# Mutating a nanobody against an anti-sigma factor antagonist

The target was an anti-sigma factor antagonist from a Chloroflexota bacterium.

Target sequence: MELNIREYKRANVVRVTGRVDASVAPKFEEALQQQVEGGHAHLILEMDGTDYISSAGVRALISAQKALKAKGGAVLLAQPSSRVKEVLDIAGLDALFQTFADTEAALGSV

Starting nanobody, numbered sequentially: DVQLQASGGGSVQAGGSLRLSCVASQNIQSFLSMGWYRQVPGSQRERVALIAEEFTLYAGSVEGRFTISRDNAKNSIYLQMNNLKPEDSAVYYCRAAGGKYYWGQGTQVTVSS

The two are predicted to dock like this:
Amino acid sequence: MELNIREYKRANVVRVTGRVDASVAPKFEEALQQQVEGGHAHLILEMDGTDYISSAGVRALISAQKALKAKGGAVLLAQPSSRVKEVLDIAGLDALFQTFADTEAALGSV
Amino acid sequence: DVQLQASGGGSVQAGGSLRLSCVASQNIQSFLSMGWYRQVPGSQRERVALIAEEFTLYAGSVEGRFTISRDNAKNSIYLQMNNLKPEDSAVYYCRAAGGKYYWGQGTQVTVSS
């Protein structure tokens, strides 16, 4: 798992590359929470290169969503891979997160 | 293994109410989500309501008539169904999802006009 973080005027953008499996899920959660604690109410995840996400990884997304909703924002998914979409669909959480065709579209929404 | 025991189905006239219950054999806080699905013969199961942490999601067809809730102490979720319509008639299934997913047995809801 590799994380690349960039700050924009109204959002932080995290590119998530590789596998968010159970072994790295705590590190993933910590990275998201650090962005939530930043100044921005919106967090954009670029997930076109995310090959897999575990249930622990999804729980990290839900925790970030909860915290950002309390600030009037949300987690936004840019280009979620087919595997990420499948995992969310199986969990019934596909409607919980707004998805975008690319990062520019997600940035435009905030 | 996780077992989900659904109950509360029955027959009711249109405009009536029913409350479905689903009791899990383990701590429901360990799941990512729990929800209610329904199936009419010849169709796929469709999601009716879902609860994940504080978030709730509903099918548009149940617009403010149905309320999902969770009681962690009782390892249970509920579906309060108000102002029932004949088109709500179906077998209702409880579902829990995490790293794996689990279905309860169905409970029949029949709404007569």
């Amino acid at each position: 798992m590799e994380l690349n973080i960039r700050e924009y005027k109204r959002a932080n953008v995290v590119r998530v590359t590789g596998r968010v499996d159970a072994s790295v899920a705590p590190k993933f959660e910590e990275a998201l929470q650090q962005q939530v604690e930043g100044g921005h109410a919106h967090l954009i995840l670029e997930m076109d290169g995310t090959d897999y996400i575990s249930s622990a990884g999804v729980r990290a997304l839900i925790s970030a969503q909860k915290a950002l909703k309390a600030k009037g924002g949300a987690v936004l998914l840019a280009q979620p891979s087919s595997r990420v979409k499948e995992v969310l669909d199986i969990a019934g959480l596909d409607a919980l997160f707004q998805t975008f065709a690319d990062t520019e579209a997600a940035l435009g929404s905030v | 293994d996780v077992q989900l025991q659904a109950s509360g189905g029955g027959s009711v006239q249109a405009g009536g109410s029913l409350r479905l219950s689903c009791v899990a054999s383990q701590n429901i806080q360990s799941f990512l989500s729990m929800g209610w699905y329904r199936q009419v013969p010849g169709s796929q199961r469709e999601r009716v309501a879902l609860i994940a942490e504080e978030f709730t999601l509903y099918a548009g067809s149940v617009e403010g008539r149905f309320t999902i809730s969770r009681d962690n102490a009782k390892n249970s979720i509920y579906l309060q169904m108000n102002n029932l319509k004949p088109e709500d008639s179906a077998v209702y299934y409880c579902r829990a999802a995490g790293g794996k997913y689990y279905w309860g047995q169905g409970t029949q809801v029949t709404v007569s006009s």

All structures and binding effects described here were predicted by computation, and none was measured.

## Round 1: S33G

S33G was predicted to bind far more weakly than the starting design, which remained the incumbent. In CDR1, S33 had hydrogen-bonded to the backbone of target A91. Glycine has no hydroxyl and makes the chain more flexible, so it may have removed an anchor, although the mutant could not be placed reliably enough to check.

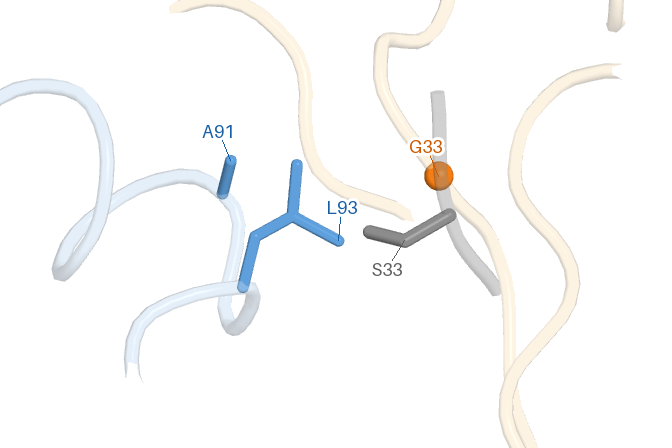
S33G near target A91 and L93, with the old side chain in gray, the new in orange and target residues in blue. In every panel, a dashed line is a polar contact in that particular model; a bond that most other predictions lack is treated as absent in the text.

## Round 2: L32T/A52S/E54P

Predicted binding fell sharply with L32T/A52S/E54P, and the mutations were discarded. CDR1 residue L32 had nestled against target S55, V58, R59 and A91. In CDR2, A52 had grazed target L93, and E54 had rested against target K66. No trustworthy complex emerged. Lost hydrophobic surface or a loop constrained by proline could have been responsible, but the effects could not be separated.

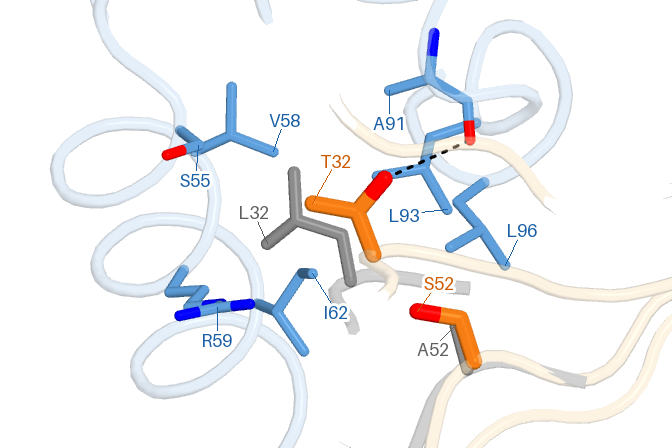
L32T and A52S among target S55, V58, R59, I62, A91 and L93.

## Round 3: L50M

L50M left predicted binding essentially unchanged and was not kept. Both leucine and methionine at this CDR2 position lay against target G92. Glycine offers mostly backbone to lean on, and either hydrophobic side chain apparently covered it adequately.

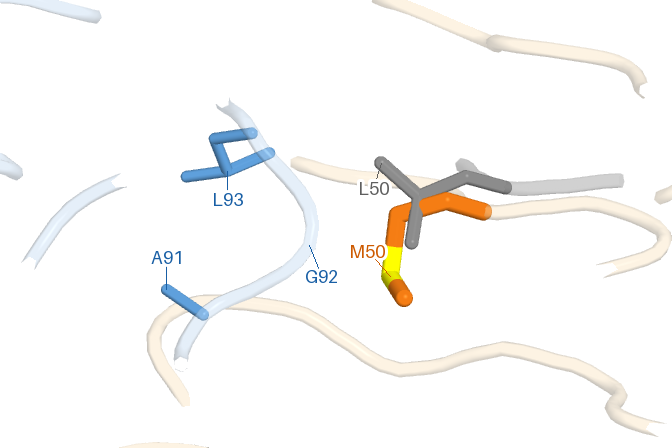
L50M beside target A91, G92 and L93.

## Round 4: S30D/G98S/G99T

The S30D/G98S/G99T design was predicted to bind more tightly and became the incumbent. CDR1 position 30 retained its backbone hydrogen bond to target R59 and now carried a negative charge near that arginine. The CDR3 glycines had only brushed target S55. Their replacements also reached lightly to target V87 and I90, with S98 extending to target A91, while binder F55 lost contact with target K69.

Better charge matching, broader contact or a stiffer CDR3 could each have helped, and no single mutation could be credited.

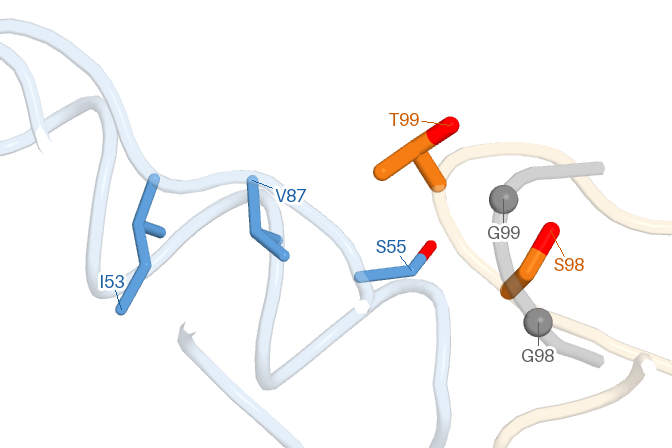
G98S and G99T near target I53, S55 and V87.

## Round 5: L57Y

With L57Y, the nanobody was predicted to bind more weakly, so leucine stayed. In the incumbent, this CDR2 residue had skimmed target G92 and A95. Tyrosine pressed more firmly on A95 but no longer reached G92. A rigid aromatic ring may have suited these small residues poorly, despite the closer contact.

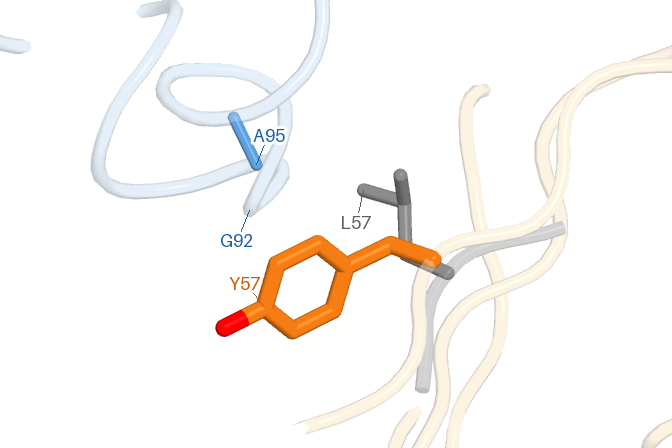
L57Y beside target G92 and A95.

## Round 6: K100I

K100I made no appreciable difference to predicted binding, and the incumbent stood. Lysine and isoleucine at this CDR3 position both made only glancing contact with target I90. Added hydrophobicity usually pays when it is buried, and this site was probably too peripheral.

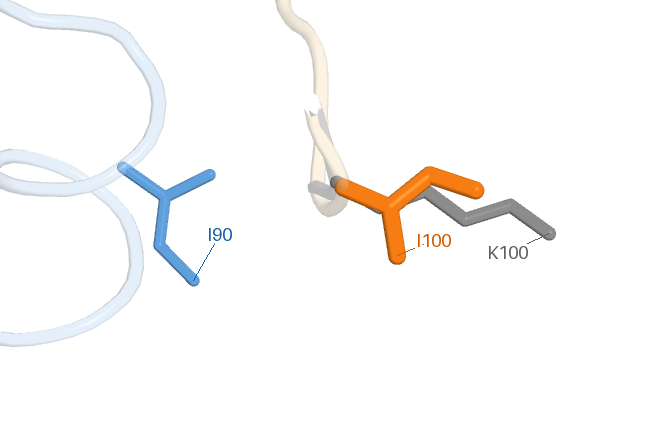
K100I near target I90.

## Round 7: L57I

The L57I mutant was predicted to bind about as well as the incumbent and was not adopted. Isoleucine preserved leucine's light contacts with target G92 and A95, as might be expected of an aliphatic residue of equal size. Elsewhere, binder E53 lost its salt bridge to target R59 with no evident net cost.

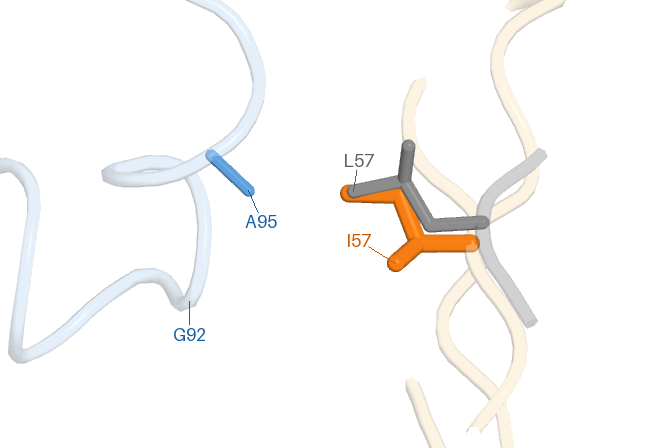
L57I next to target G92 and A95.

## Round 8: S33E

A large drop in predicted binding followed S33E, which was rejected. Serine's hydrogen bond to the target A91 backbone was again at stake, and the mutant had no dependable modelled position. Glutamate is longer, charged and normally unable to donate a hydrogen bond, so it probably could not stand in for a small hydroxyl so close to the target's main chain.

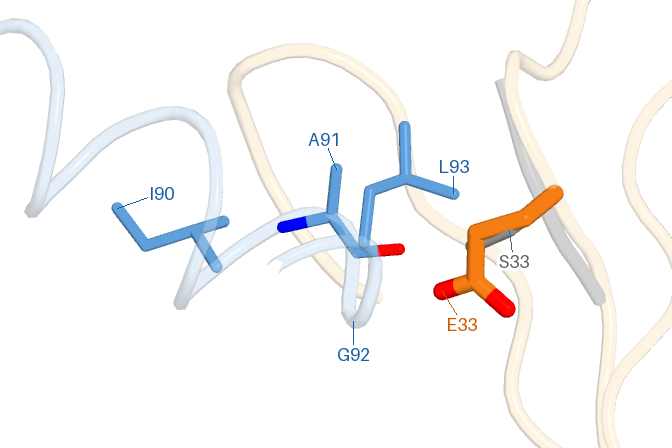
S33E alongside target I90, A91, G92 and L93.

## Round 9: A97G

A97G was predicted to bind more tightly and took over as the incumbent. The CDR3 alanine had sat against target A91, whereas glycine made only faint contact with target I90 and A91.

The surrounding interface shifted. Binder S33 gained contact with target L93, binder F55 with target K69, and binder L57 with target A95. Binder F31 lost a backbone hydrogen bond to target R59, while binder R47 lost its hydrogen bond to target G92 and binder L50 drew away from it. Removing a methyl group may have let the nanobody settle more favorably overall.

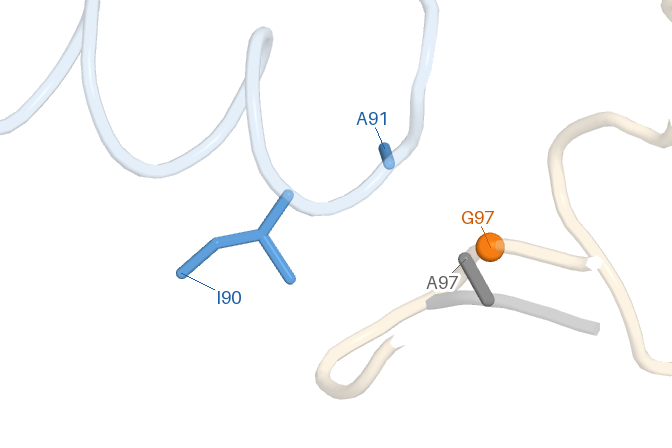
A97G opposite target I90 and A91.

## Round 10: L57F

Predicted binding weakened with L57F, and the incumbent was retained. Leucine by now lay against target A95 and L96, but phenylalanine kept only L96. Since tyrosine had also fared worse and isoleucine had been neutral, the likely problem was the ring's size or shape rather than tyrosine's hydroxyl.

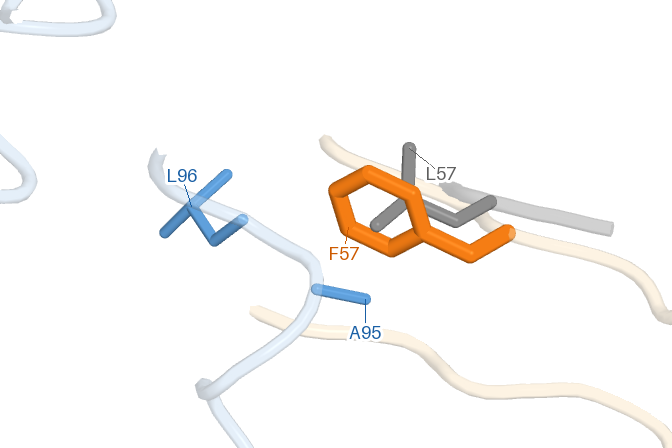
L57F beside target A95 and L96.

## Round 11: A52T

A52T had little effect on predicted binding and was not carried forward. Threonine kept alanine's slight contact with target L93 and added an equally slight one with target I62. Binder E54 replaced binder E53 against I62. There seemed to be room for a modestly larger residue, but no reward for it.

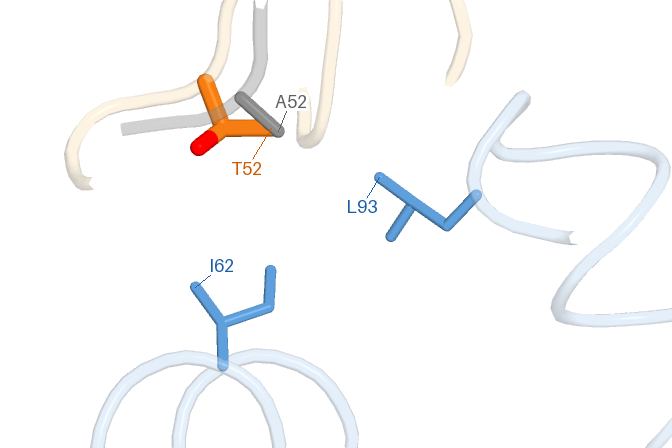
A52T near target I62 and L93.

## Round 12: A52I

The A52I mutant was predicted to bind much more weakly and was dropped. Where alanine had just reached target L93, isoleucine pressed against target I62, L93 and L96. That looked like a good hydrophobic match, and binder L32 also gained contact with L93. However, binder S33 lost L93, binder L57 lost L96, and binder R95 lost its hydrogen bond to the backbone of target D89. The extra bulk probably acted as a wedge, making contacts at its neighbors' expense.

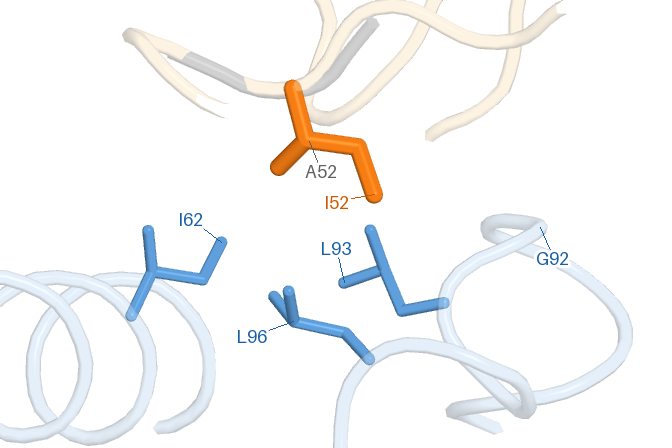
A52I among target I62, G92, L93 and L96.

## Round 13: F55Q

For F55Q, predicted binding stayed about level, so the incumbent held. The CDR2 phenylalanine had spread across target I62, Q65, K66, K69 and L96. Glutamine kept Q65 and K66 and hydrogen-bonded to the I62 backbone, while binder E54 lost contact with K66. The new bond may have offset the lost surface, and the ring appeared dispensable on this partly polar patch.

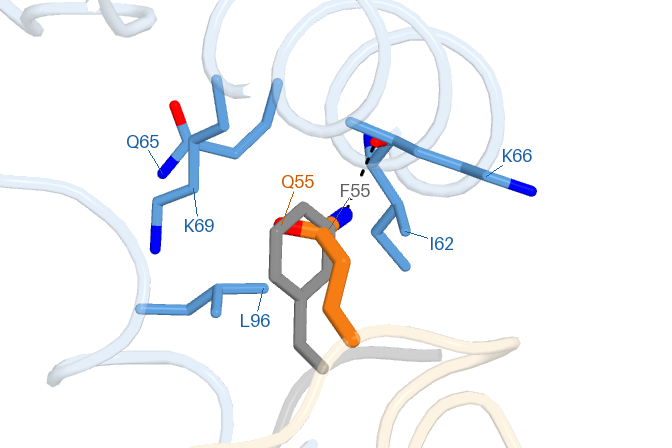
F55Q near target I62, Q65, K66, K69 and L96.

## Round 14: D30L/L32I/S33N

D30L/L32I/S33N was predicted to bind far more weakly and was set aside. Binder D30 had been in light contact with target R59, binder L32 had covered target S55, V58, R59 and A91, and binder S33 had engaged target A91 and L93. No reliable complex was obtained. The earlier results made losing S33 a plausible cause, but the removed charge and reshaped residue 32 could also have contributed.

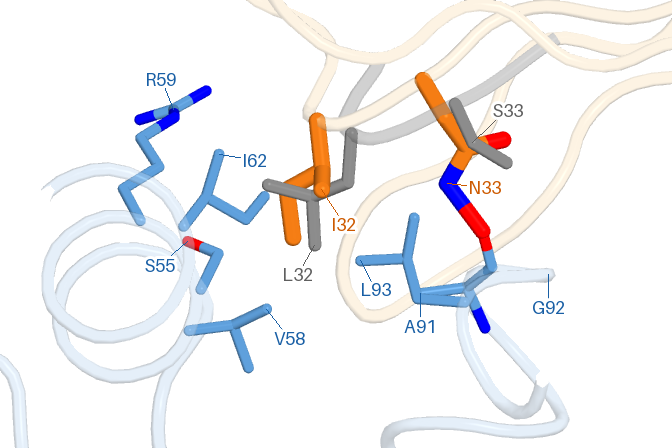
L32I and S33N among target S55, V58, R59, A91 and L93.

## Round 15: F55L

Tighter binding was predicted for F55L, making it the new incumbent. Leucine kept phenylalanine's contacts with target Q65, K66 and L96 and gave up those with target I62 and K69. The contacts alone did not explain the gain. Leucine may have fitted more comfortably than the ring while preserving the hydrophobic contact with L96 that glutamine had lacked.

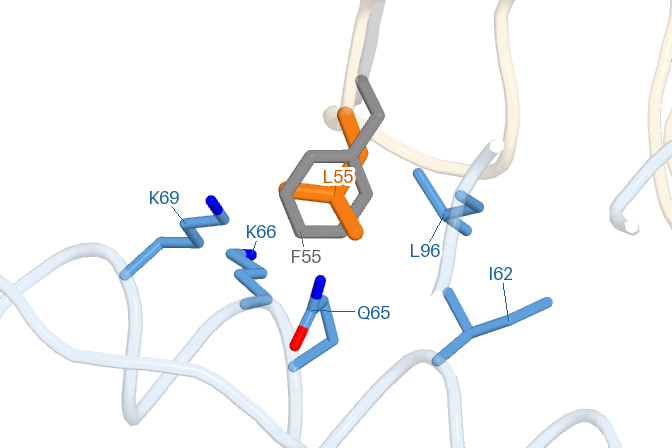
F55L near target I62, Q65, K66, K69 and L96.

## Round 16: S33F

S33F caused a steep loss of predicted binding and was not kept. Phenylalanine lay against target A91 and L93 but lacked serine's hydrogen bond to the A91 backbone. Binder L32 shifted from target S55 and A91 toward target I62 and L93, and binder Q29 lost a backbone hydrogen bond to target R59. Binder R47 regained its bond to target G92, evidently without making up the loss. Together with the other substitutions here, this suggested that both serine's small size and its hydroxyl mattered.

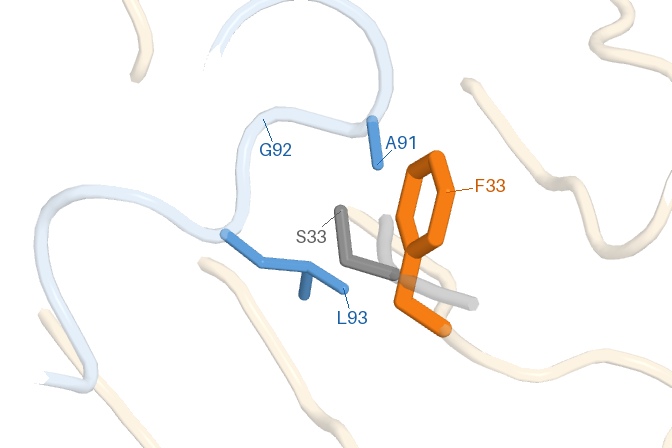
S33F against target A91, G92 and L93.

## Round 17: F31Q/L50R/T99N

The combination F31Q/L50R/T99N was predicted to bind more weakly, leaving the incumbent in place. CDR1 position 31 remained in slight contact with target R59, as did position 99 with target S55 and I90. At position 50, leucine had grazed target G92 and L93, whereas arginine hydrogen-bonded to the G92 backbone and formed a salt bridge with target D94.

Meanwhile, binder E53 switched its salt bridge from target R59 to target K66, and binder R95 lost its bond to the target D89 backbone. The new polar contacts may not have repaid these changes and the cost of shedding water.

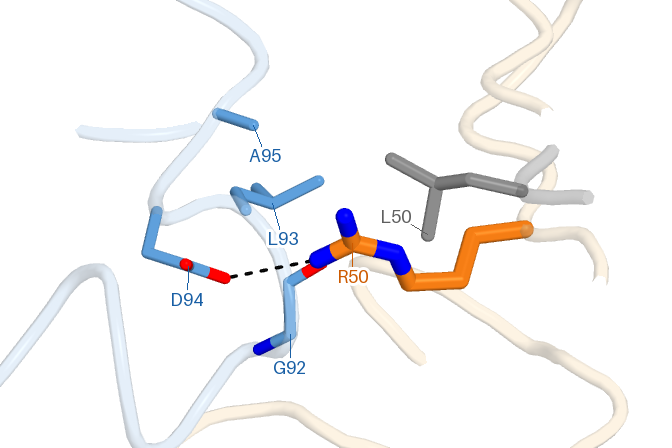
L50R beside target G92, L93, D94 and A95.

## Round 18: F31R

Weaker binding was predicted for F31R, which was rejected. Arginine, like phenylalanine, only brushed target R59, so the contacts showed no clear cause. Repulsion between neighboring positive charges was a reasonable, though unproven, explanation.

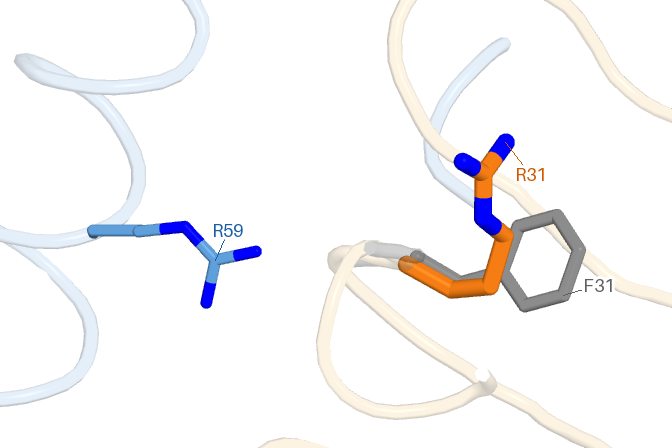
F31R near target R59.

## Round 19: F31Q

On its own, F31Q was predicted to bind much like the incumbent and was not adopted. Glutamine kept the marginal contact with target R59. Tolerance of this neutral residue supported the idea that arginine's charge had been the problem. It also suggested that the loss in round 17 came from L50R, T99N or their combination with the other changes.

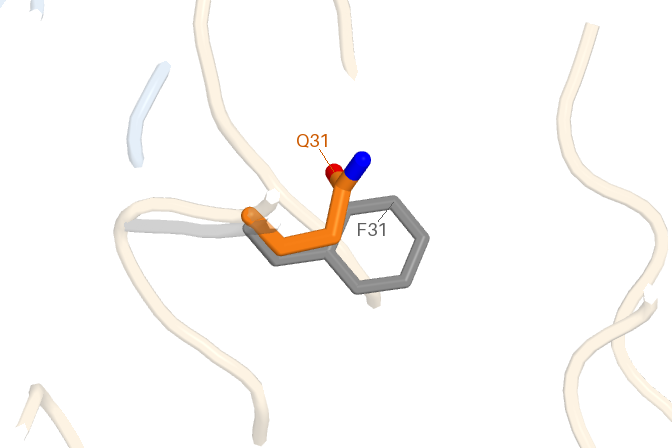
F31Q, with no target residue close enough to be drawn.

## The final design

The best design was the round 15 incumbent, carrying S30D/F55L/A97G/G98S/G99T. It was predicted to bind far more tightly than the starting nanobody, with a confidently modelled interface.

Final sequence: DVQLQASGGGSVQAGGSLRLSCVASQNIQDFLSMGWYRQVPGSQRERVALIAEELTLYAGSVEGRFTISRDNAKNSIYLQMNNLKPEDSAVYYCRAGSTKYYWGQGTQVTVSS

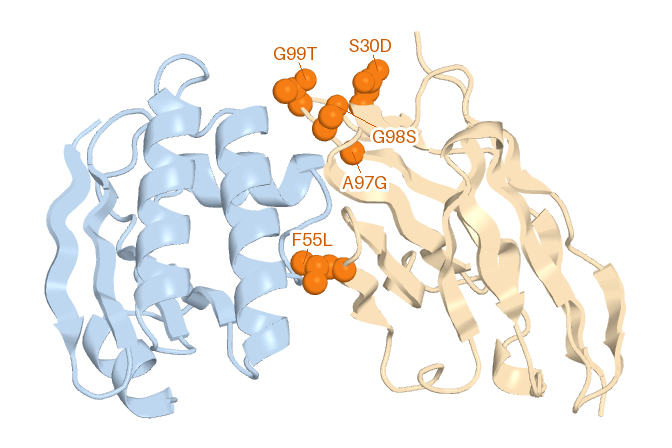
The final complex, with the target in pale blue, the binder in pale orange and side chains that differ from the start as orange spheres.

## What this target wants from a binder

The predictions favor a small hydroxyl at binder position 33, where serine bonded to the target A91 backbone and touched target L93. Beside it, binder L32 covered target S55, V58, R59 and A91, although it was never mutated alone.

Around this center, the favored design matched the target's charges, with binder E53 paired to target R59, binder E54 to target K66, and binder R47 to target D94. The backbones of binder Q29 and D30 also bonded to target R59, and binder R95 held the backbone of target D89 and I90.

Elsewhere, the predictions favor modest size: leucine at binder position 55 against target Q65, K66 and L96, leucine or isoleucine at 57 near target A95, alanine or threonine at 52, and glycine at 97. Binder D30, S98 and T99 are supported only as a set. The changes to avoid are replacing binder S33, adding bulk at 52, placing an aromatic ring at 57 and putting arginine at 31, beside target R59.